# Designing a Nanobody Against an ANR Family Transcriptional Regulator

A single tyrosine stands out on the helical face targeted here: an aromatic ring with arginines on one side and glutamates on the other. The target is an ANR family transcriptional regulator from Enterobacterales, and the binder is a nanobody. Nothing here was tested at the bench; the structures and the outcomes alike are computed, and whether any of these designs really binds is unknown.

Target sequence: MNMLNRYSRNGQILRYQRAASLAIRFEINEQWIEANETWNYAARIAPQSRWQMFSRERAQKCKHRYKR

Starting nanobody: QVQLVESGGGLVQAGGSLRLSCAASGFTFEIYFTYWYRQAPGKEREWVAAISSRGGRTRYADSVKGRFTISRDNAKNTVYLQMNSLKPEDTAVYYCNVLAFSDESGVENYWGQGTQVTVSA

Predicted structure:
């Protein structure tokens, strides 16, 4: 497997998966502001439109859970 | 490497004010959150305030709401904690903490050395 090709394509998928995993950890910990912002970041870097849409939906749900 | 340096602590009378600074260097991460924690003698470290670097959104512990304000100066890469109406119970070492996402290593957690705040009656 060519490392450069793997990094360019698998790198995009891995970056999204790590961002989404972080957002989920923030949700579990009820850190809703952080979850919202991390889901928005995930949506920006999502490699597919369905992942982008999912991430935006999650971000919006986290935004409704904000407490000050 | 990320380095965090707190400053601005000191001795102040009850009712007074202090402004803490957390100067950060070496940030290359796209997303991070900055927190202030404090630890009084003989007690566990407790969360005080949070700010996001992108949205500037803030959260506060109930014990400091209305008295403390966290803010960020992006040009100086510095986070501040403005502490007003200080009480003896606010006496603690105050720590800056950064939680950041790294594309390569995942979640990274950085702590400063702390700055002492002492509030006399």
């Amino acid at each position: 497997m060519n490392m450069l090709n793997r990094y360019s394509r698998n790198g995009q998928i891995l970056r999204y998966q790590r961002a989404a995993s972080l957002a989920i950890r923030f949700e579990i910990n009820e850190q809703w502001i952080e979850a919202n912002e991390t889901w928005n970041y995930a949506a920006r870097i999502a490699p597919q439109s369905r992942w982008q849409m999912f991430s935006r939906e999650r971000a919006q749900k986290c935004k409704h859970r904000y407490k000050r | 490497q990320v380095q965090l340096v707190e400053s601005g602590g000191g001795l102040v009378q009850a009712g007074g004010s202090l402004r803490l600074s957390c100067a950060a260097s070496g940030f290359t991460f796209e997303i991070y959150f900055t927190y202030w924690y404090r630890q009084a003698p003989g007690k566990e470290r407790e969360w005080v305030a949070a700010i996001s670097s992108r949205g500037g959104r803030t959260r506060y512990a109930d014990s400091v709401k209305g008295r403390f304000t966290i803010s960020r100066d992006n040009a100086k890469n510095t986070v501040y904690l403005q502490m007003n109406s200080l009480k003896p119970e606010d006496t603690a070492v105050y720590y800056c903490n950064v939680l950041a996402f790294s594309d390569e290593s995942g979640v990274e957690n950085y702590w400063g050395q702390g700055t002492q705040v002492t509030v006399s009656a």

Numbering runs sequentially along each chain. The tyrosine is target Y41. In the starting model, binder E30 and F101 pack against it and D103 hydrogen-bonds to it. Binder F33, in CDR1, sits among target F26, E34 and E37. R59, in CDR2, forms a salt bridge with target E34, while CDR3 reaches R15, R18 and L22. Each candidate below changes the running best, and its replacements are kept only if the prediction favors them.

## 1. Y35F + R59E

This candidate changed CDR1 and CDR2 together. Computed binding went down, so the start remained the running best. Y35 had hydrogen-bonded to target Q31 and E34, and R59 had packed on I33 and paired with E34. The model gave no reliable placement for the new side chains. A likely reason is charge: R59E sets an acid where a base had faced target E34, and phenylalanine cannot replace the tyrosine's hydrogen bonds.

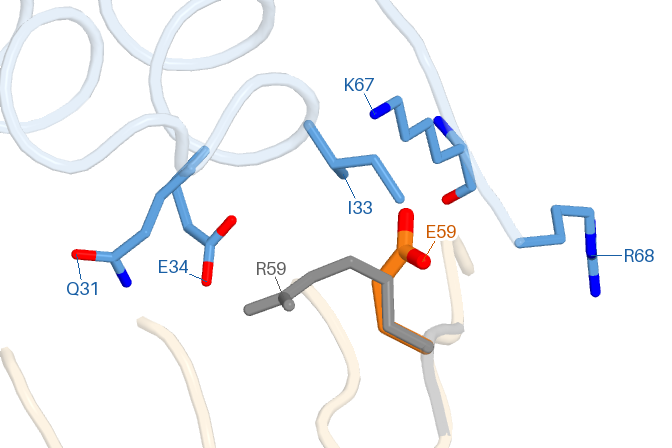
The R59E replacement, old side chain in gray and new one in orange, with target residues Q31, I33 and E34 in blue. In every panel, a dashed line is a polar contact in that particular model; the discussion ignores those that don't recur across predictions.

## 2. E30H + F33G

Both replacements fell in CDR1. The modelled interface deteriorated sharply, and neither was kept. E30 had packed on target Y41, and F33 had filled the space beside F26, E34 and E37. No trustworthy pose emerged for the variant. Glycine has no side chain to offer F26, which probably hurt, though the share owed to E30H cannot be separated.

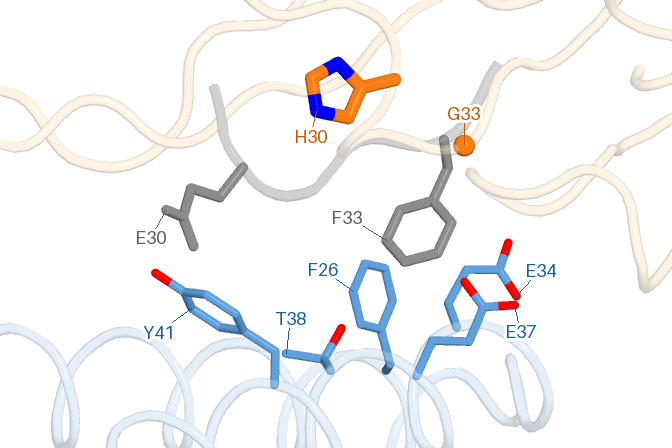
F33G and E30H near target residues F26, E34, E37 and Y41.

## 3. I31Y + R57G + L99M

One replacement was made in each CDR. Computed binding stayed about level, so the running best was unchanged. Y31 hydrogen-bonded to the backbone of target E37 and T38 and packed on E37, T38 and Y41, where I31 had met only T38. G57 gave up R57's packing on I33 and Y66 and its hydrogen bonds to N36 and Y66. M99 still packed on F26, as L99 had. Elsewhere, R59 gained packing on Q31 and E30 lost Y41. Gains at 31 may have offset losses at 57.

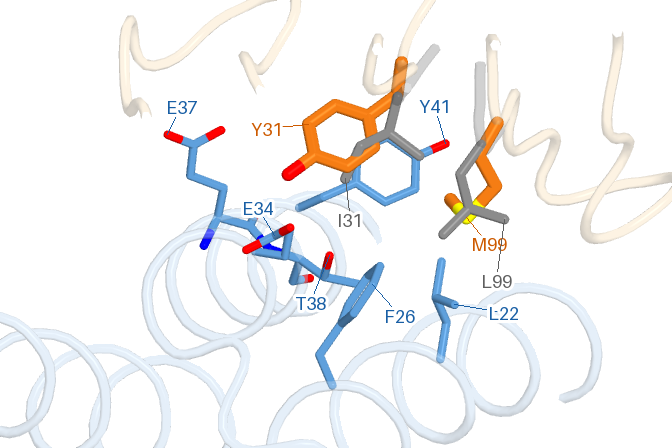
I31Y and L99M with target residues F26, E37, T38 and Y41.

## 4. R57S + V107T

Here CDR2 and CDR3 each received a small polar residue. The modelled interface improved, and both replacements were carried forward. S57 kept packing on target I33 but lost R57's contacts with N36 and Y66. T107 stayed against L22, as V107 had been. Meanwhile E30 gained a salt bridge with R44, and I31 lost T38. That new pairing of opposite charges may have helped, but the contacts do not show which replacement mattered.

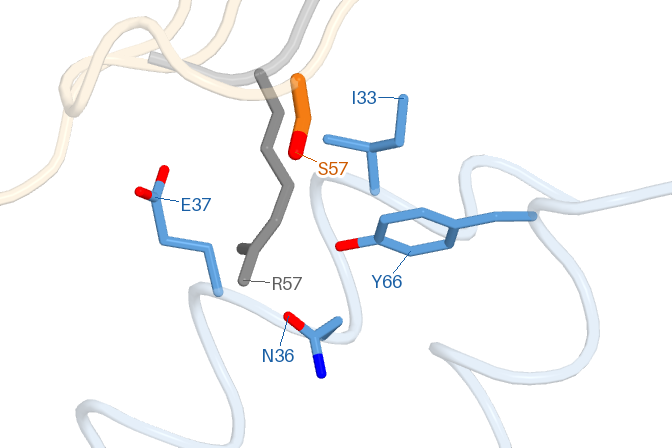
R57S with target residues I33, N36, E37 and Y66.

## 5. F33I + R59K + G106S

This candidate touched all three CDRs. Computed binding went down by a wide margin, leaving the running best in place. F33 had packed on target F26, E34 and E37; R59 had packed on Q31 and paired with E34; G106 had only a marginal contact with R18. The variant's pose was too uncertain to read. Since lysine keeps the positive charge at 59, the loss of F33's aromatic ring is a plausible contributor, but not a proven one.

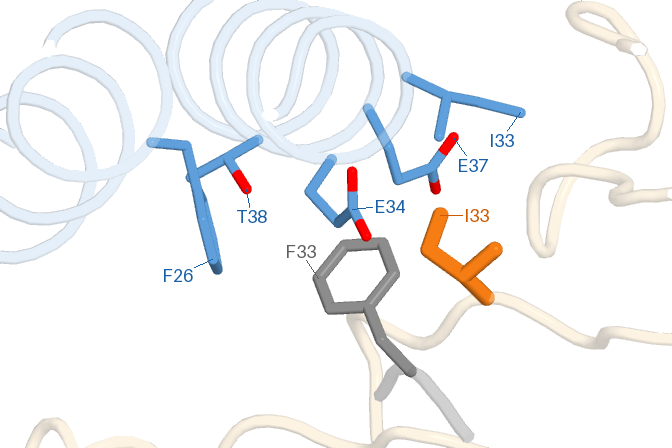
F33I with target residues F26, E34, E37 and T38.

## 6. F33H + R54W + E104W

Two tryptophans and a histidine went in together. The modelled interface deteriorated heavily, and the candidate was dropped. Before the change, F33 held its place by F26, E34 and E37, R54 lay near the like-charged target R44, and E104 formed a salt bridge with R6 plus a backbone hydrogen bond to R18. None of the new contacts could be modelled reliably. Tryptophan at 104 cannot pair with R6, which may outweigh any relief from removing R54's charge.

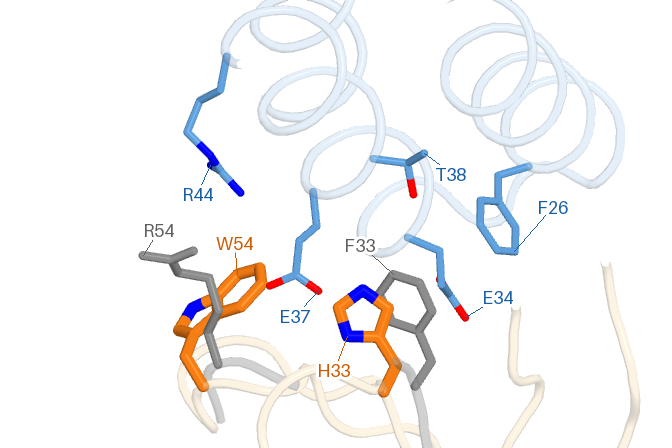
F33H and R54W with target residues F26, E34, E37 and R44.

## 7. R54S + S57R + F101W

Two CDR2 replacements joined one in CDR3. Computed binding went up by a large step, and all three were kept. S54 packed on target Y41 and hydrogen-bonded to R44, where R54 had set like charges close together. R57 returned, now packing on E37 and hydrogen-bonding to Y66. W101 packed on R18 alone, whereas F101 had also touched A19, L22 and Y41. The whole pose shifted: E30 traded its salt bridge with R44 for ones with R15 and R18 and a hydrogen bond to Y41, while I31 lost Y41 and D103 lost its packing on R15. Relief of the repulsion at R44 is one plausible reason among several.

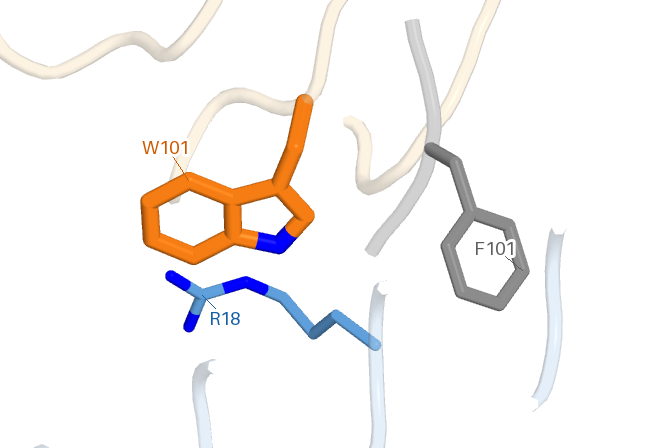
F101W beside target residue R18, with the old binder laid onto the new pose.

## 8. Y32T + T107F

This candidate shrank a CDR1 side chain and enlarged a CDR3 one. The modelled interface deteriorated greatly, so neither replacement stayed. Y32 had packed on target L22 and Y41, and T107 had lain at the margin of L22 and R25. The prediction did not settle on a dependable pose. Threonine is smaller than tyrosine and has no ring, so it probably covers L22 and Y41 less well; what F107 did is unclear.

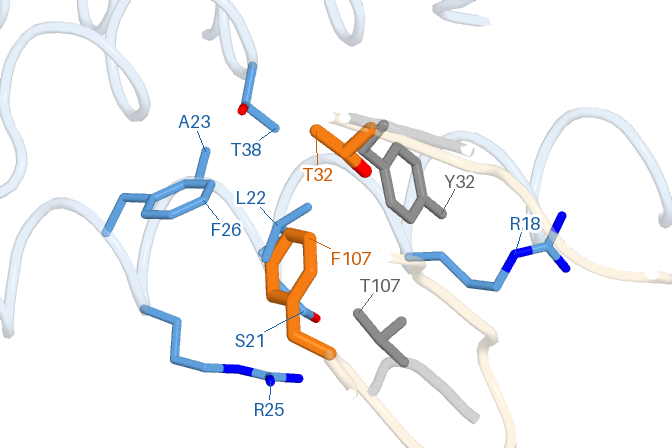
T107F and Y32T with target residues R18, L22, R25 and F26.

## 9. F33G + S54G

Both positions became glycine. Computed binding went down steeply, and the running best stood. F33 had kept its packing on target F26, E34 and E37, while S54 had packed on Y41 and hydrogen-bonded to R44. After the change, the model could not position the complex with any certainty. Losing two contacting side chains at once is a reasonable explanation, but the pair cannot be untangled.

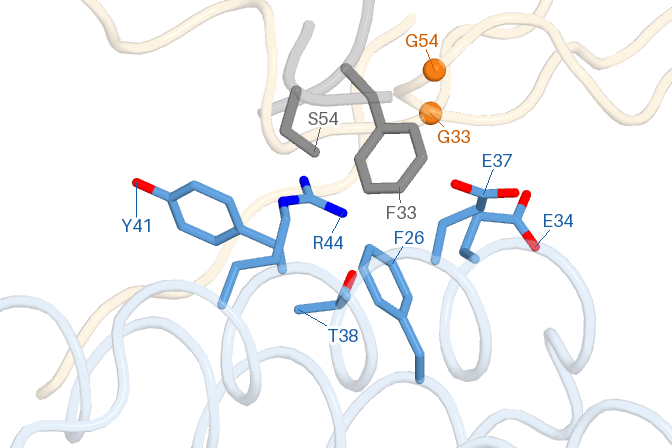
F33G and S54G with target residues F26, E37, Y41 and R44.

## 10. Y35G + L99F + W101H

One CDR1 and two CDR3 positions changed. The modelled interface deteriorated by a large amount, and nothing was carried forward. Y35 by now had only a slight contact with target E34; L99 packed on L22 and F26, and W101 on R18. Their replacements had no well-defined placement. Histidine is a smaller ring than tryptophan and may cover R18 less fully, though any of the three could be responsible.

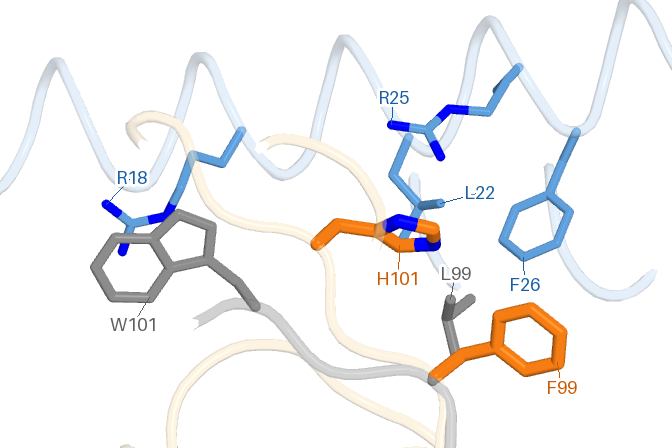
L99F and W101H with target residues R18, L22 and F26.

## 11. E30K + F33Y + L99I

This set mixed a charge reversal with two conservative replacements. Computed binding went down severely, so the running best was retained. E30 had been bridging target R15 and R18 and contacting Y41; F33 lay by F26, E34 and E37; L99 packed on L22 and F26. The resulting pose was not dependable. Lysine would bring positive charge towards two arginines, the clearest likely problem, although the other two changes may have contributed.

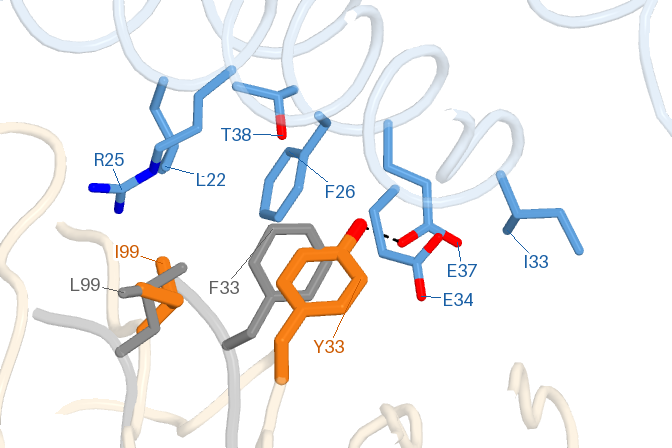
F33Y and L99I with target residues L22, F26, E34 and E37.

## 12. S54M + R59T + T107R

Two CDR2 replacements came with one in CDR3. The modelled interface deteriorated markedly, and the candidate was set aside. S54 had contacted target Y41 and R44, R59 had packed on I33 and paired with E34, and T107 had brushed L22 and R25. No firm placement was predicted for the new residues. R107 would add positive charge near R25, which may be unfavorable; threonine at 59 also gives up the charge that met E34.

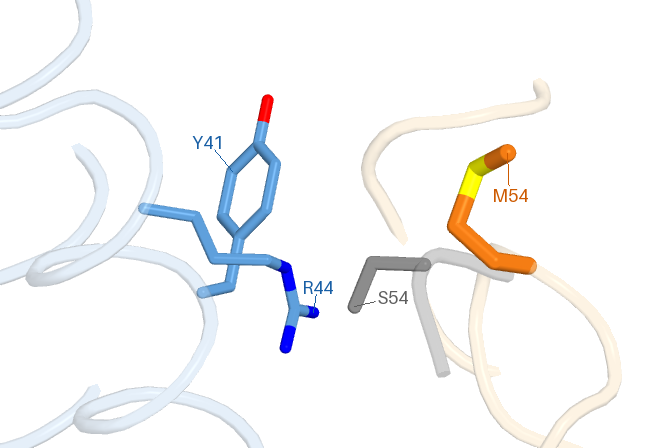
S54M with target residues Y41 and R44.

## 13. S52D + R59Q + L99Y

Again CDR2 took two replacements and CDR3 one. Computed binding went down substantially, with no change to the running best. S52 had hydrogen-bonded to and packed on target E37, R59 had paired with E34, and L99 had packed on L22 and F26. The model lost confidence in the complex. Aspartate at 52 would put like charges together at E37, a probable penalty, but its effect was not isolated.

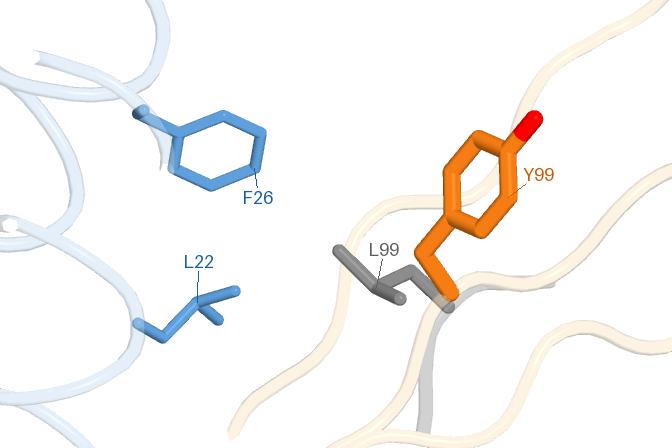
L99Y with target residues L22 and F26.

## 14. F33T + S54Q

This candidate placed polar side chains in CDR1 and CDR2. The modelled interface deteriorated badly, and both were discarded. F33 had packed on target F26, E34 and E37; S54 had packed on Y41 and hydrogen-bonded to R44. Where the new side chains would sit remained unresolved. Threonine is smaller and more polar than phenylalanine, so a poorer match to F26 is likely, with Q54's part unknown.

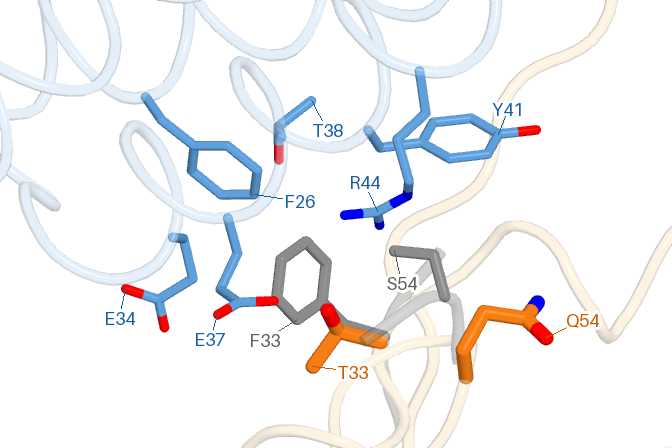
F33T and S54Q with target residues F26, E34, Y41 and R44.

## 15. S54L + G55R + W101Y

Two neighbors in CDR2 changed along with W101. Computed binding went down, though this time the model still offered a readable pose. L54 left target Y41 and R44 for E37, which it packed on and met with a backbone hydrogen bond. R55 packed on E37 as well. Y101 touched R18, A19, L22 and Y41, more than W101 had. Yet E30 lost its salt bridge with R18, and Y32 lost Y41. The broken charge pair may have cost more than the added contacts returned. The running best did not change.

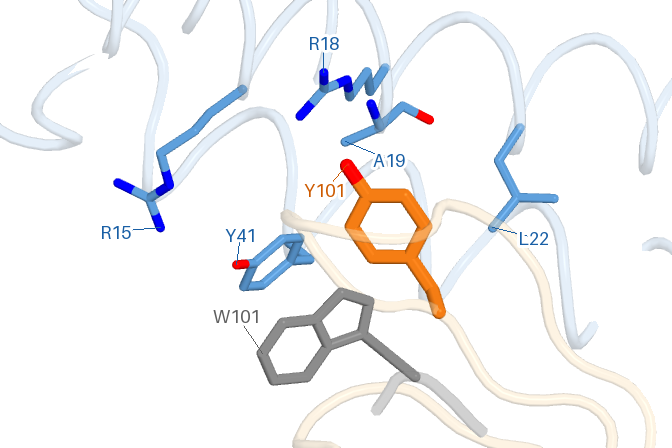
W101Y with target residues R18, A19, L22 and Y41, the old binder laid onto the new pose.

## 16. S54H + R59M + E108T

CDR2 took two replacements and CDR3 one. The modelled interface improved, and all three joined the running best. H54 kept packing on target Y41 but lost S54's hydrogen bond to R44. M59 packed on I33 and E34, giving up R59's salt bridge. Position 108 had no steady target contact before or after. G55 gained a backbone hydrogen bond to E37. An aromatic ring at 54 may suit Y41, but the contacts do not fully explain the gain.

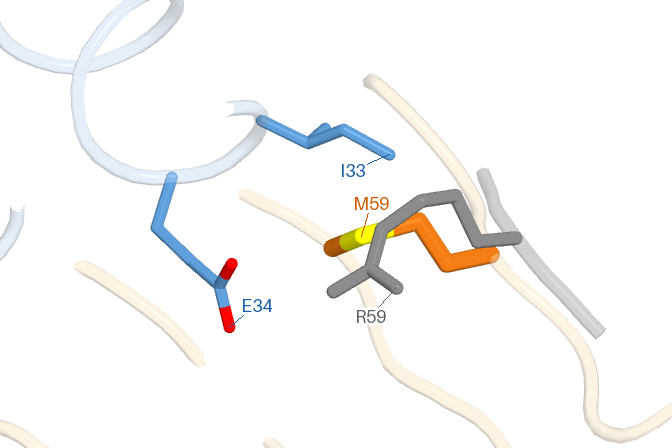
R59M with target residues I33 and E34.

## 17. M59R + W101F

This candidate restored the starting residues at both positions. Computed binding went down by a large margin, so neither was kept. R59 regained its salt bridge with target E34, and F101 packed on R18, A19, L22 and Y41 where W101 had met only R18. The pose shifted too: I31 gained Y41 and S53 hydrogen-bonded to E37 through both backbone and side chain, while E30 lost its hydrogen bond to Y41, Y32 lost L22 and S52 lost its hydrogen bond to E37. Those losses may matter, but a tally of contacts does not account for the size of the drop.

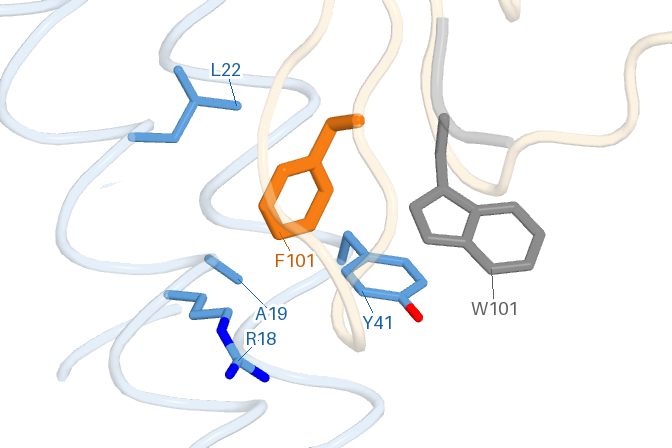
W101F with target residues R18, A19, L22 and Y41, the old binder laid onto the new pose.

## The final design

The best design overall is the candidate from trial 16. Relative to the start it carries R54H, F101W, V107T, R59M and E108T, and its computed binding is far better.

Final nanobody: QVQLVESGGGLVQAGGSLRLSCAASGFTFEIYFTYWYRQAPGKEREWVAAISSHGGRTMYADSVKGRFTISRDNAKNTVYLQMNSLKPEDTAVYYCNVLAWSDESGTTNYWGQGTQVTVSA

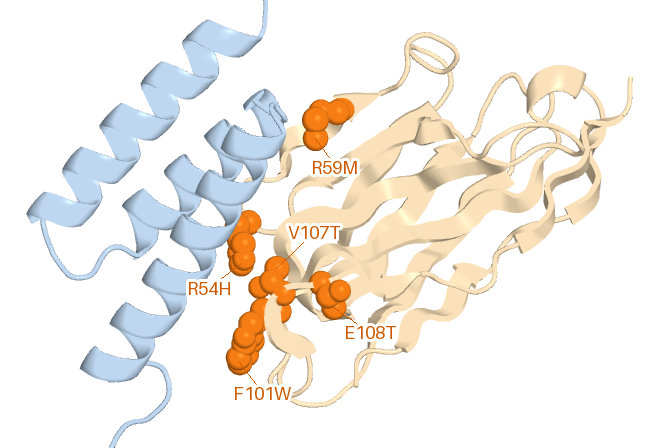
The whole final complex, target in pale blue and binder in pale orange, with side chains that differ from the start as orange spheres.

## What this target wants from a binder

Every candidate combined replacements, so these are leanings of the predictions, not isolated effects. They favor phenylalanine at binder 33, against target F26, E34 and E37: every set that replaced it, even with tyrosine, fell far. They favor an acid at 30, facing R18 and Y41, and tyrosine at 32, against L22. At 99, leucine is the safest choice; methionine held level in its set, while phenylalanine, isoleucine and tyrosine appeared only in failing ones.

Position 101 favors tryptophan over R18, with phenylalanine, tyrosine and histidine all losing ground in company. Position 54 did well with serine, then histidine, near Y41 and R44; sets with glycine, leucine, methionine, glutamine or tryptophan there did not. At 59, methionine did better than its salt bridge with E34 would suggest, while 57 remains ambiguous, since both serine and arginine arrived with gains. Small residues look preferable at 52, 55 and 107. Above all, the predictions advise against acids beside E34 and E37, bases beside the arginines, and judging a design by its number of contacts.